Editing a helical minibinder against a fungal dUTPase

The surface this minibinder covers on fungal deoxyuridine 5'-triphosphate nucleotidohydrolase (dUTPase) runs from strands bearing charged side chains, across a loop and a short helix, to a hydrophobic patch. The binder, 80 residues long, lays two helices along it.

Target sequence: MKQNDTDPGLRIRLLTDQARLPQRATANAAGYDLYAARDVQIPTMEQRLIPTDIAIEMPPGVYGRIAPRSGLAARHALMVQAGVIDADYRGNIQVLLFNLGRQNVTLRAGERIAQLILECCKTPTVVVASQLSISDRNTNGWGSTGTATLQNKTHAAGEHPARQSA

Starting binder: MEEELLAVRQKYSRISTRLTAEYQARLIAIIDKGYANGKDVQDPGVRAQMYKVAAEYDAKTERNNERAAEALAAVEEKYA

This is the structural model for those sequences.
């Protein structure tokens, strides 16, 4: 029973000579920096996929989230469109960037364009239920539309709850 | 213990997602306000506001990462 002692890590395949190894900026950083593998022009009000030229294998029980790095938006008005990288995806990791500025932007190979955050998740079986358990929100569910059509009566109506009118 | 660790990880992941959404919404608002005033993202004032929001996002993200690490350690200590 020895295999549980070894952390498999975040395994990286560098797909081209332009790829850069993801790195965390500090020991407590949640994200691994992702780098553009190529020069890409992003026209105003358009979006482009920017290849990183890395493929990844994540440890069990996590998925990857692509999140923004602050400097890119401040310099170029480029927004990262967040994406989910499923645990079994082995393709080239690409980052979708949208240009909100009024000028075309040229990104250079080697620029840091996003970060990859690994997040724990559960994936329970989906089941159909005729009822859901009662919760605090469930007591408010009858008024979820916010209409006053259910008000009118004191507590004895029985058909539906009513909002008290003042 | 395991369910408690997962709950902590999920809490701080939700905060991270919220910080990202707030950051992007604030950037869009700065850019929109600039455009309404005839300025774009190259205007020094607009850029200064965007840099400030970016720095705040970095600081909040770093603090969230530190709090997550502390909360996980506290759960482990509780069951040690």
């Amino acid at each position: 029973m020895k295999q549980n002692d070894t952390d498999p890590g975040l395994r990286i395949r560098l797909l081209t000579d332009q790829a850069r190894l993801p790195q965390r900026a500090t020991a407590n950083a949640a994200g691994y920096d992702l780098y553009a593998a190529r020069d890409v022009q992003i026209p105003t009000m358009e979006q482009r996929l920017i290849p990183t030229d890395i493929a990844i294998e994540m440890p069990p029980g996590v998925y990857g989230r692509i999140a923004p790095r602050s400097g890119l938006a401040a310099r170029h008005a480029l927004m990262v469109q967040a994406g989910v990288i499923d645990a079994d995806y082995r393709g080239n990791i690409q980052v979708l960037l949208f240009n909100l500025g009024r000028q075309n932007v040229t990104l250079r190979a080697g620029e840091r364009i996003a970060q990859l955050i690994l997040e724990c998740c559960k994936t329970p079986t989906v089941v159909v239920a005729s009822q859901l358990s009662i919760s605090d929100r469930n007591t408010n569910g009858w008024g979820s539309t916010g209409t006053a059509t259910l008000q009118n009566k004191t507590h004895a109506a029985g058909e539906h709850p009513a909002r008290q009118s003042a | 213990m395991e369910e408690e660790l997962l709950a902590v990880r999920q809490k701080y992941s939700r905060i991270s997602t919220r910080l990202t959404a707030e950051y992007q919404a604030r950037l869009i608002a700065i850019i929109d306000k600039g455009y309404a005033n005839g300025k774009d993202v190259q205007d020094p004032g607009v850029r200064a506001q965007m840099y400030k929001v970016a720095a705040e996002y970095d600081a909040k993200t770093e603090r969230n990462n530190e709090r997550a690490a502390e909360a996980l350690a506290a759960v482990e200590e509780k069951y040690a």

Each structure and effect described here comes from a computer prediction, with nothing measured. All edits are to the binder, and each variant is built from and compared with the best design so far.

What does S13F, in the first helix, do? It is predicted to impair binding. The small serine rests against the target's E119, and with phenylalanine the binder cannot be placed reliably. A bulky ring may fit poorly beside that acid.

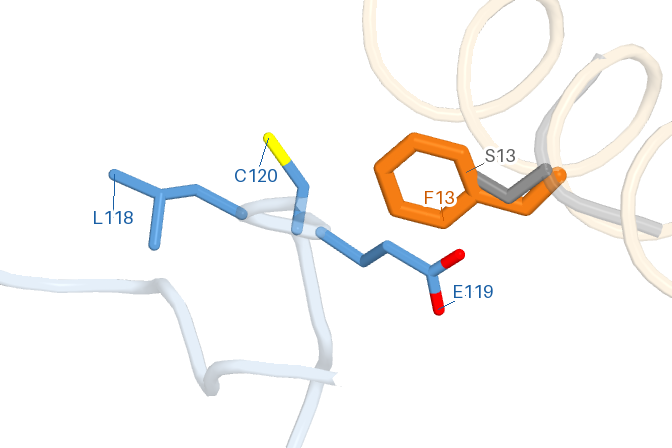
S13F laid onto the earlier pose near target L118, E119 and C120, with the old side chain gray, the new one orange and target residues blue. These views use one predicted model apiece and draw its polar contacts as dashes; the text follows the consensus of the predictions, so the two can differ.

How about L6I and R9M in the first helix, with R47L in the second? This variant ranks lower. Originally, L6 lies against target C120 and K122, R9 touches C120, and R47 hydrogen-bonds to the backbone of target R75. A leucine side chain cannot make that bond, but without a dependable model of the complex, no single edit can be blamed.

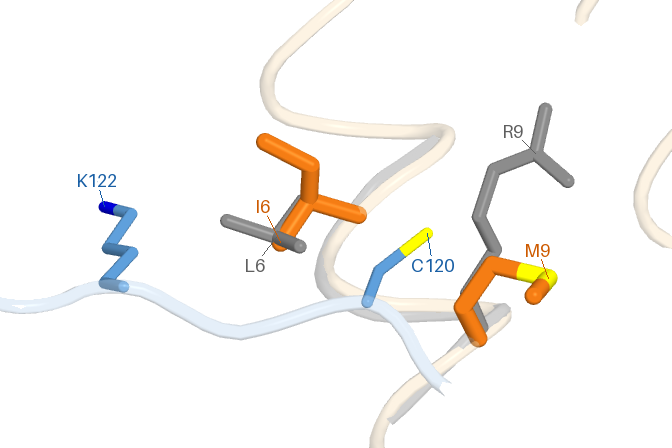
L6I and R9M laid onto the earlier pose beside target C120 and K122.

What happens with R47Q alone? Predicted affinity holds about steady. Glutamine only grazes target A74 and R75, so arginine's hydrogen bond appears dispensable.

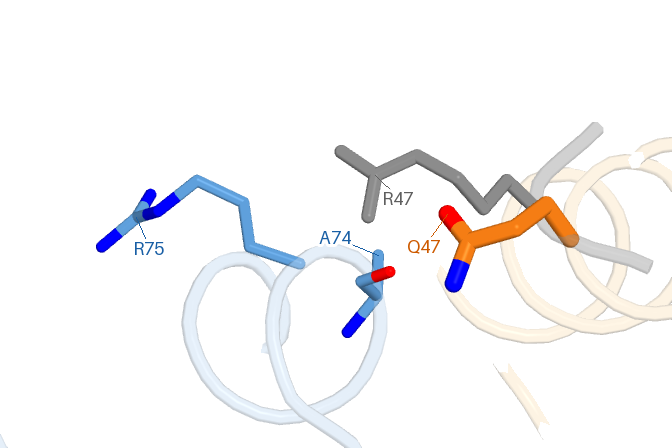
R47Q beside target A74 and R75.

And R9L by itself? The calculation disfavors it. Arginine leans on target C120, whereas the leucine variant has no trustworthy placement. Arginine's reach or charge may matter, though that contact does not settle why.

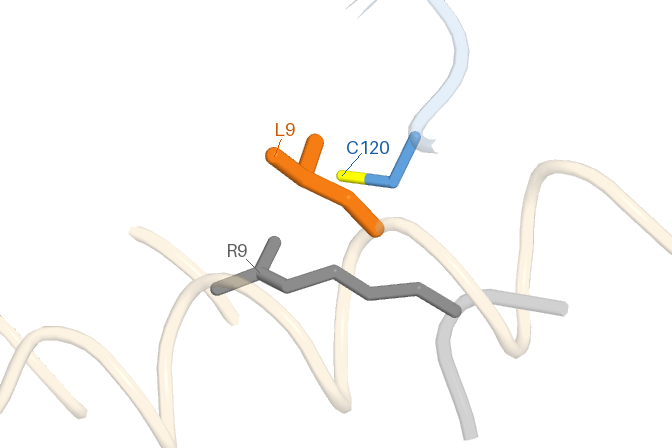
R9L beside target C120.

What comes of combining T20K, I28T and Y51F? Predicted affinity falls. The original residues touch target P68, M79 and A74, respectively, and the new arrangement is uncertain. Lysine would bring a positive charge near the target's R65, a possible source of repulsion, but the other edits could also contribute.

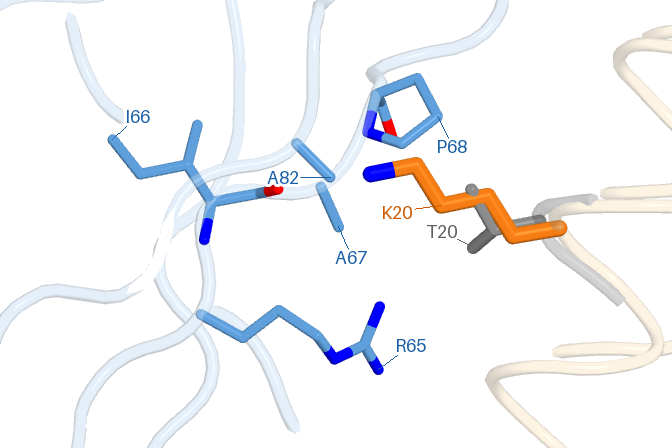
T20K laid onto the earlier pose near target R65, A67 and P68.

What does T20D do at the same spot in the first helix? It is predicted to improve binding and is carried forward. Aspartate keeps the contact with target P68 and adds a salt bridge to R65, while binder Q24 gains a hydrogen bond to the backbone of target V80. Pairing opposite charges is the likely benefit.

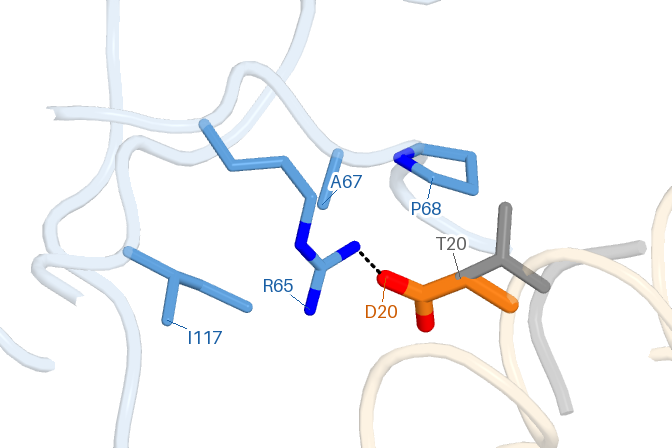
T20D among target R65, A67, P68 and I117.

How do A54D and K60L, both in the second helix, fare? The variant ranks far higher, and both edits stay. Like alanine, D54 touches target S70, but it also hydrogen-bonds to the backbone of G71. A loop's exposed backbone NH is a natural partner for a carboxylate. Position 60 has no lasting target contact before or after, which points toward D54, although this pair cannot separate the two.

The surroundings shift too. Binder I28 and M50 pick up contacts with target M79 and A73, respectively, R47 bonds to the backbone of target A74, and binder Y23 loses its bond to the backbone of target S70.

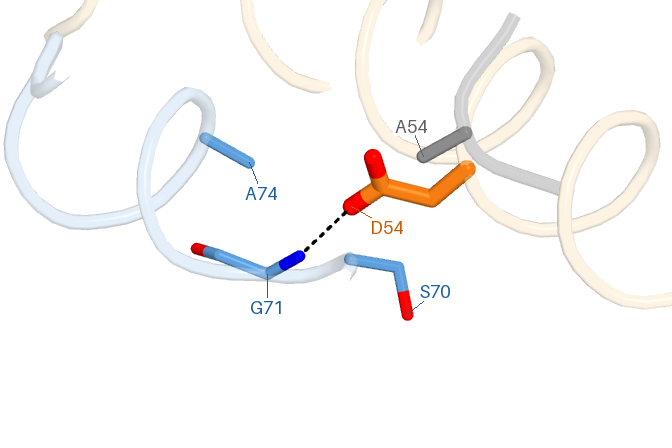
A54D beside target S70, G71 and A74.

What about L6F, T17R and A68R together? They are expected to help, and all three join the best design so far. In the first helix, F6 keeps leucine's contacts with target C120 and K122. T17 hardly reaches target R65 and E119, but the longer R17 lies against the former and forms a salt bridge with the latter. In the second helix, R68 just brushes target N28. Binder I28 also loses its contact with target M79. The new charge pair is a plausible reason for the gain, though it is not tested alone.

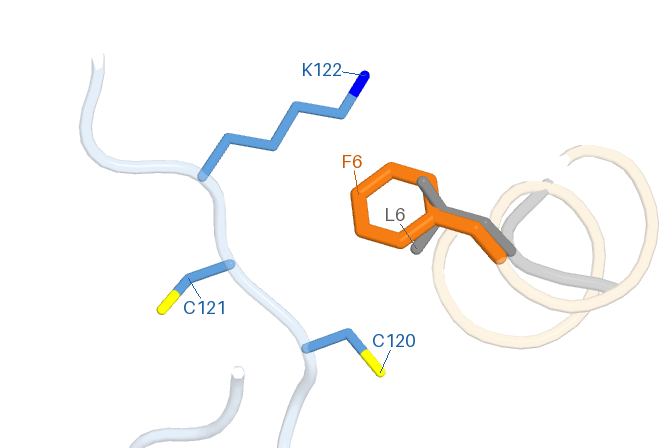
L6F beside target C120, C121 and K122.

Where does K33A leave the design? It ranks about the same, so the edit is not kept. Neither residue at this first-helix position makes sustained contact with the target.

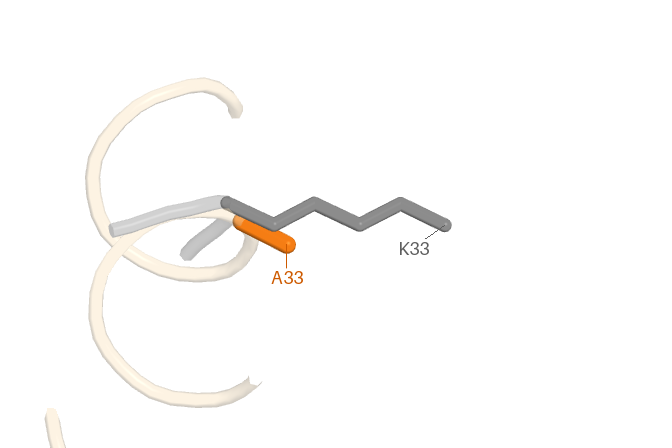
K33A, with no target residue near enough to draw.

What follows from D20P with Y57Q? Predicted affinity falls sharply, and no reliable complex emerges. Proline removes the charge that pairs with target R65 and may distort the first helix. Y57, which by now hydrogen-bonds to the backbone of target P68, is replaced too, so the blame cannot be divided.

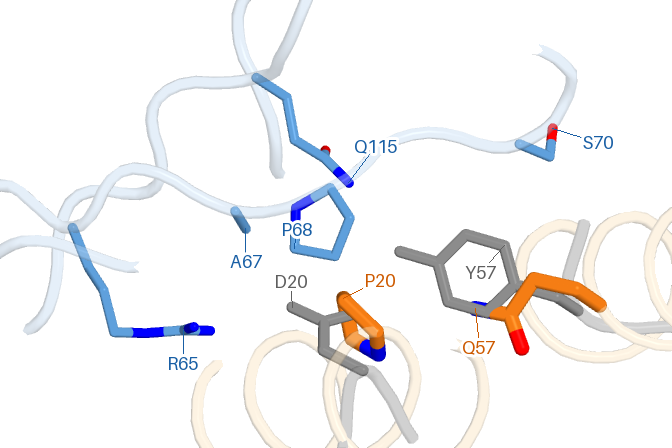
D20P and Y57Q near target R65, P68 and S70.

What if the second helix takes R47K, Y51F and Y57N? The ranking is essentially unchanged, and the edits are set aside. K47 preserves the hydrogen bond to the backbone of target A74, and F51 covers that alanine as tyrosine does. N57 loses the bond to target P68. That this loss is tolerated suggests proline is the larger problem in the previous variant.

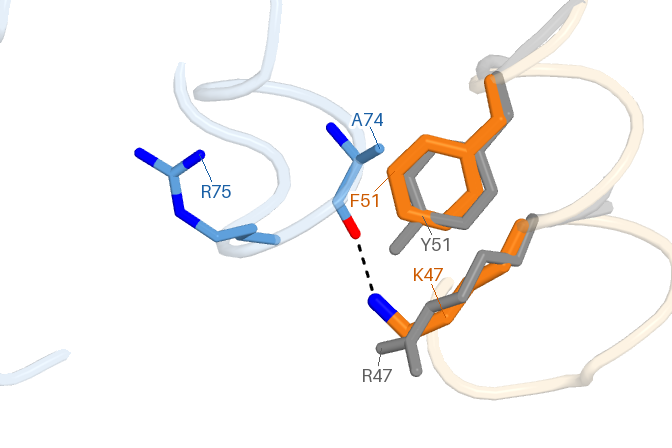
R47K and Y51F beside target A74 and R75.

How does the first helix respond to F6I and I31Y? Predicted binding stays level, and neither is adopted. I6 retains only a faint touch on target C120. Y31 keeps isoleucine's contact with target L100, reaches A77 and hydrogen-bonds to the backbone of A73. Binder V41 gains contact with target A74, while binder M50 parts from A73. Gains and losses may cancel, or both may be small.

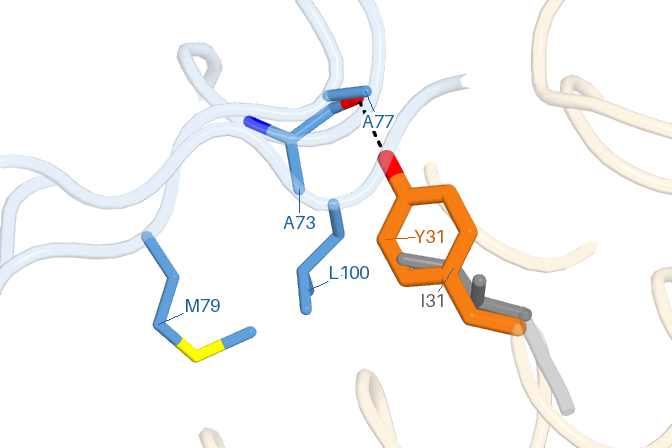
I31Y among target A73, A77, M79 and L100.

What is the effect of Q24I? The calculation shows no clear preference, so glutamine stays. Isoleucine still meets target P68 but cannot hydrogen-bond to the backbone of V80, suggesting that this bond is not essential.

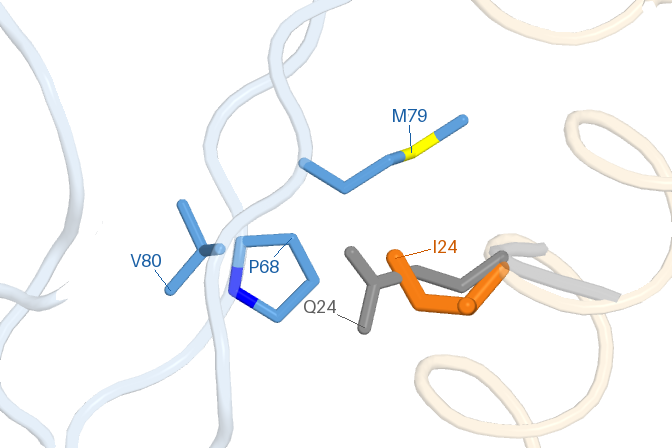
Q24I near target P68, M79 and V80.

And F6S, K39G and D54E in one variant? Together they are expected to hurt. S6 gives up the contacts with target C120 and K122. Position 39, in the binder's connecting loop, has no stable target contact either way, though glycine may loosen the loop. E54 keeps the bond to target G71 and adds one to the backbone of A74, and binder I28 returns to target M79. Lost packing or added flexibility may outweigh these gains, but the cause is not isolated.

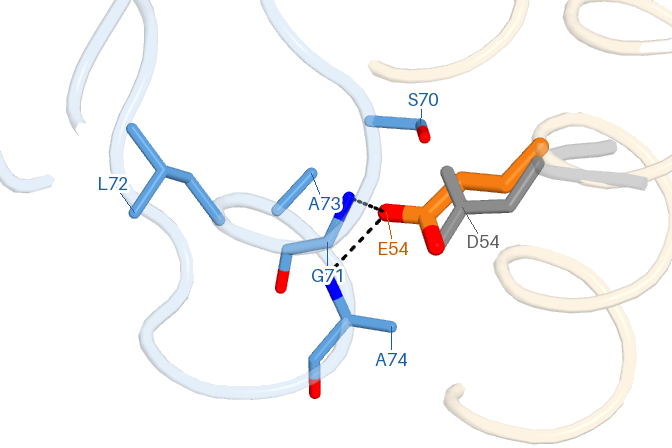
D54E beside target S70, G71 and A74.

What does the reversion D54A do? It ranks far lower. Alanine scarcely meets target S70 and G71, and the backbone hydrogen bond disappears. New contacts from binder I31 to target A77 and from binder Y57 to target S70 do not compensate. Because L60 is still present, this variant isolates a large contribution from the aspartate.

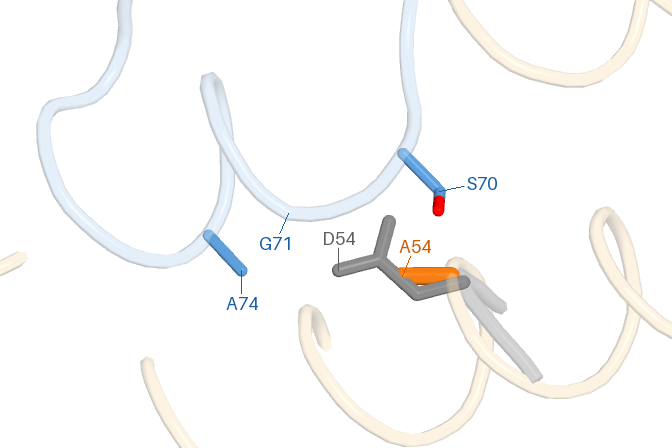
D54A beside target S70, G71 and A74.

How do S13M, Y35I and M50R fare together? The calculation strongly disfavors them and finds no convincing placement. Before the edits, S13 touches target E119, Y35 bonds to the backbone of target L100 and rests on R102, and M50 covers target A73 and A74. Crowding at 13, a lost hydroxyl at 35 or a charge against those alanines could each be responsible.

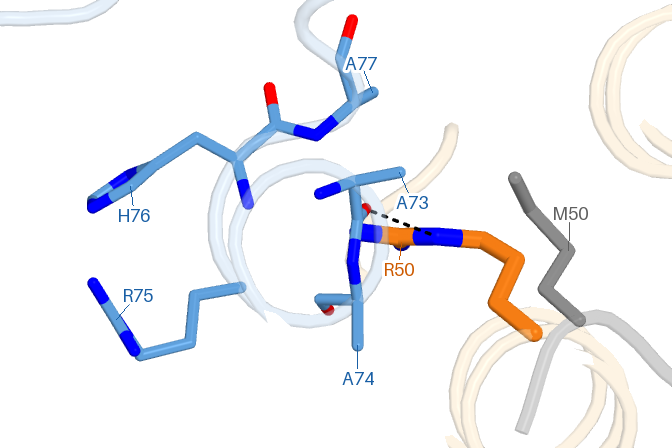
M50R near target A73, A74 and A77.

The best design overall carries L6F, T17R, T20D, A54D, K60L and A68R. It ranks far higher than the start, and its interface is predicted with confidence.

Final binder: MEEELFAVRQKYSRISRRLDAEYQARLIAIIDKGYANGKDVQDPGVRAQMYKVDAEYDALTERNNERRAEALAAVEEKYA

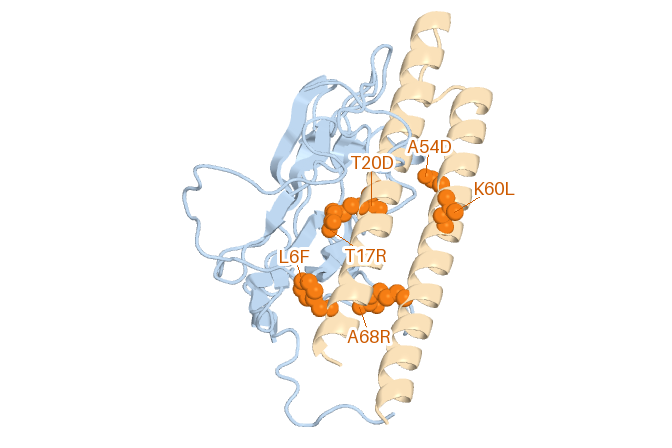
The final complex, with the target pale blue, the binder pale orange and side chains that differ from the start as orange spheres.

Against this target, the predictions most clearly favor two aspartates on the binder: one at 54 to accept a hydrogen bond from the backbone of target G71, and one at 20 to pair with target R65. Arginine at 17, opposite target E119, and a hydrophobic residue at 6, against target C120 and K122, also appear useful, though that evidence comes from combined edits. Binder L27, I31, Y35, M50 and Y51 supply nonpolar and aromatic contacts around the target's short helix and hydrophobic patch. Binder positions 24, 33, 47, 51 and 57 tolerate at least some substitution.

The predictions favor keeping the binder's R9 and a small residue at 13, and they disfavor trimming D54 to alanine. Lysine or proline at 20, serine at 6, isoleucine at 35 and arginine at 50 also call for caution, although each appears only alongside other edits in a lower-ranked variant.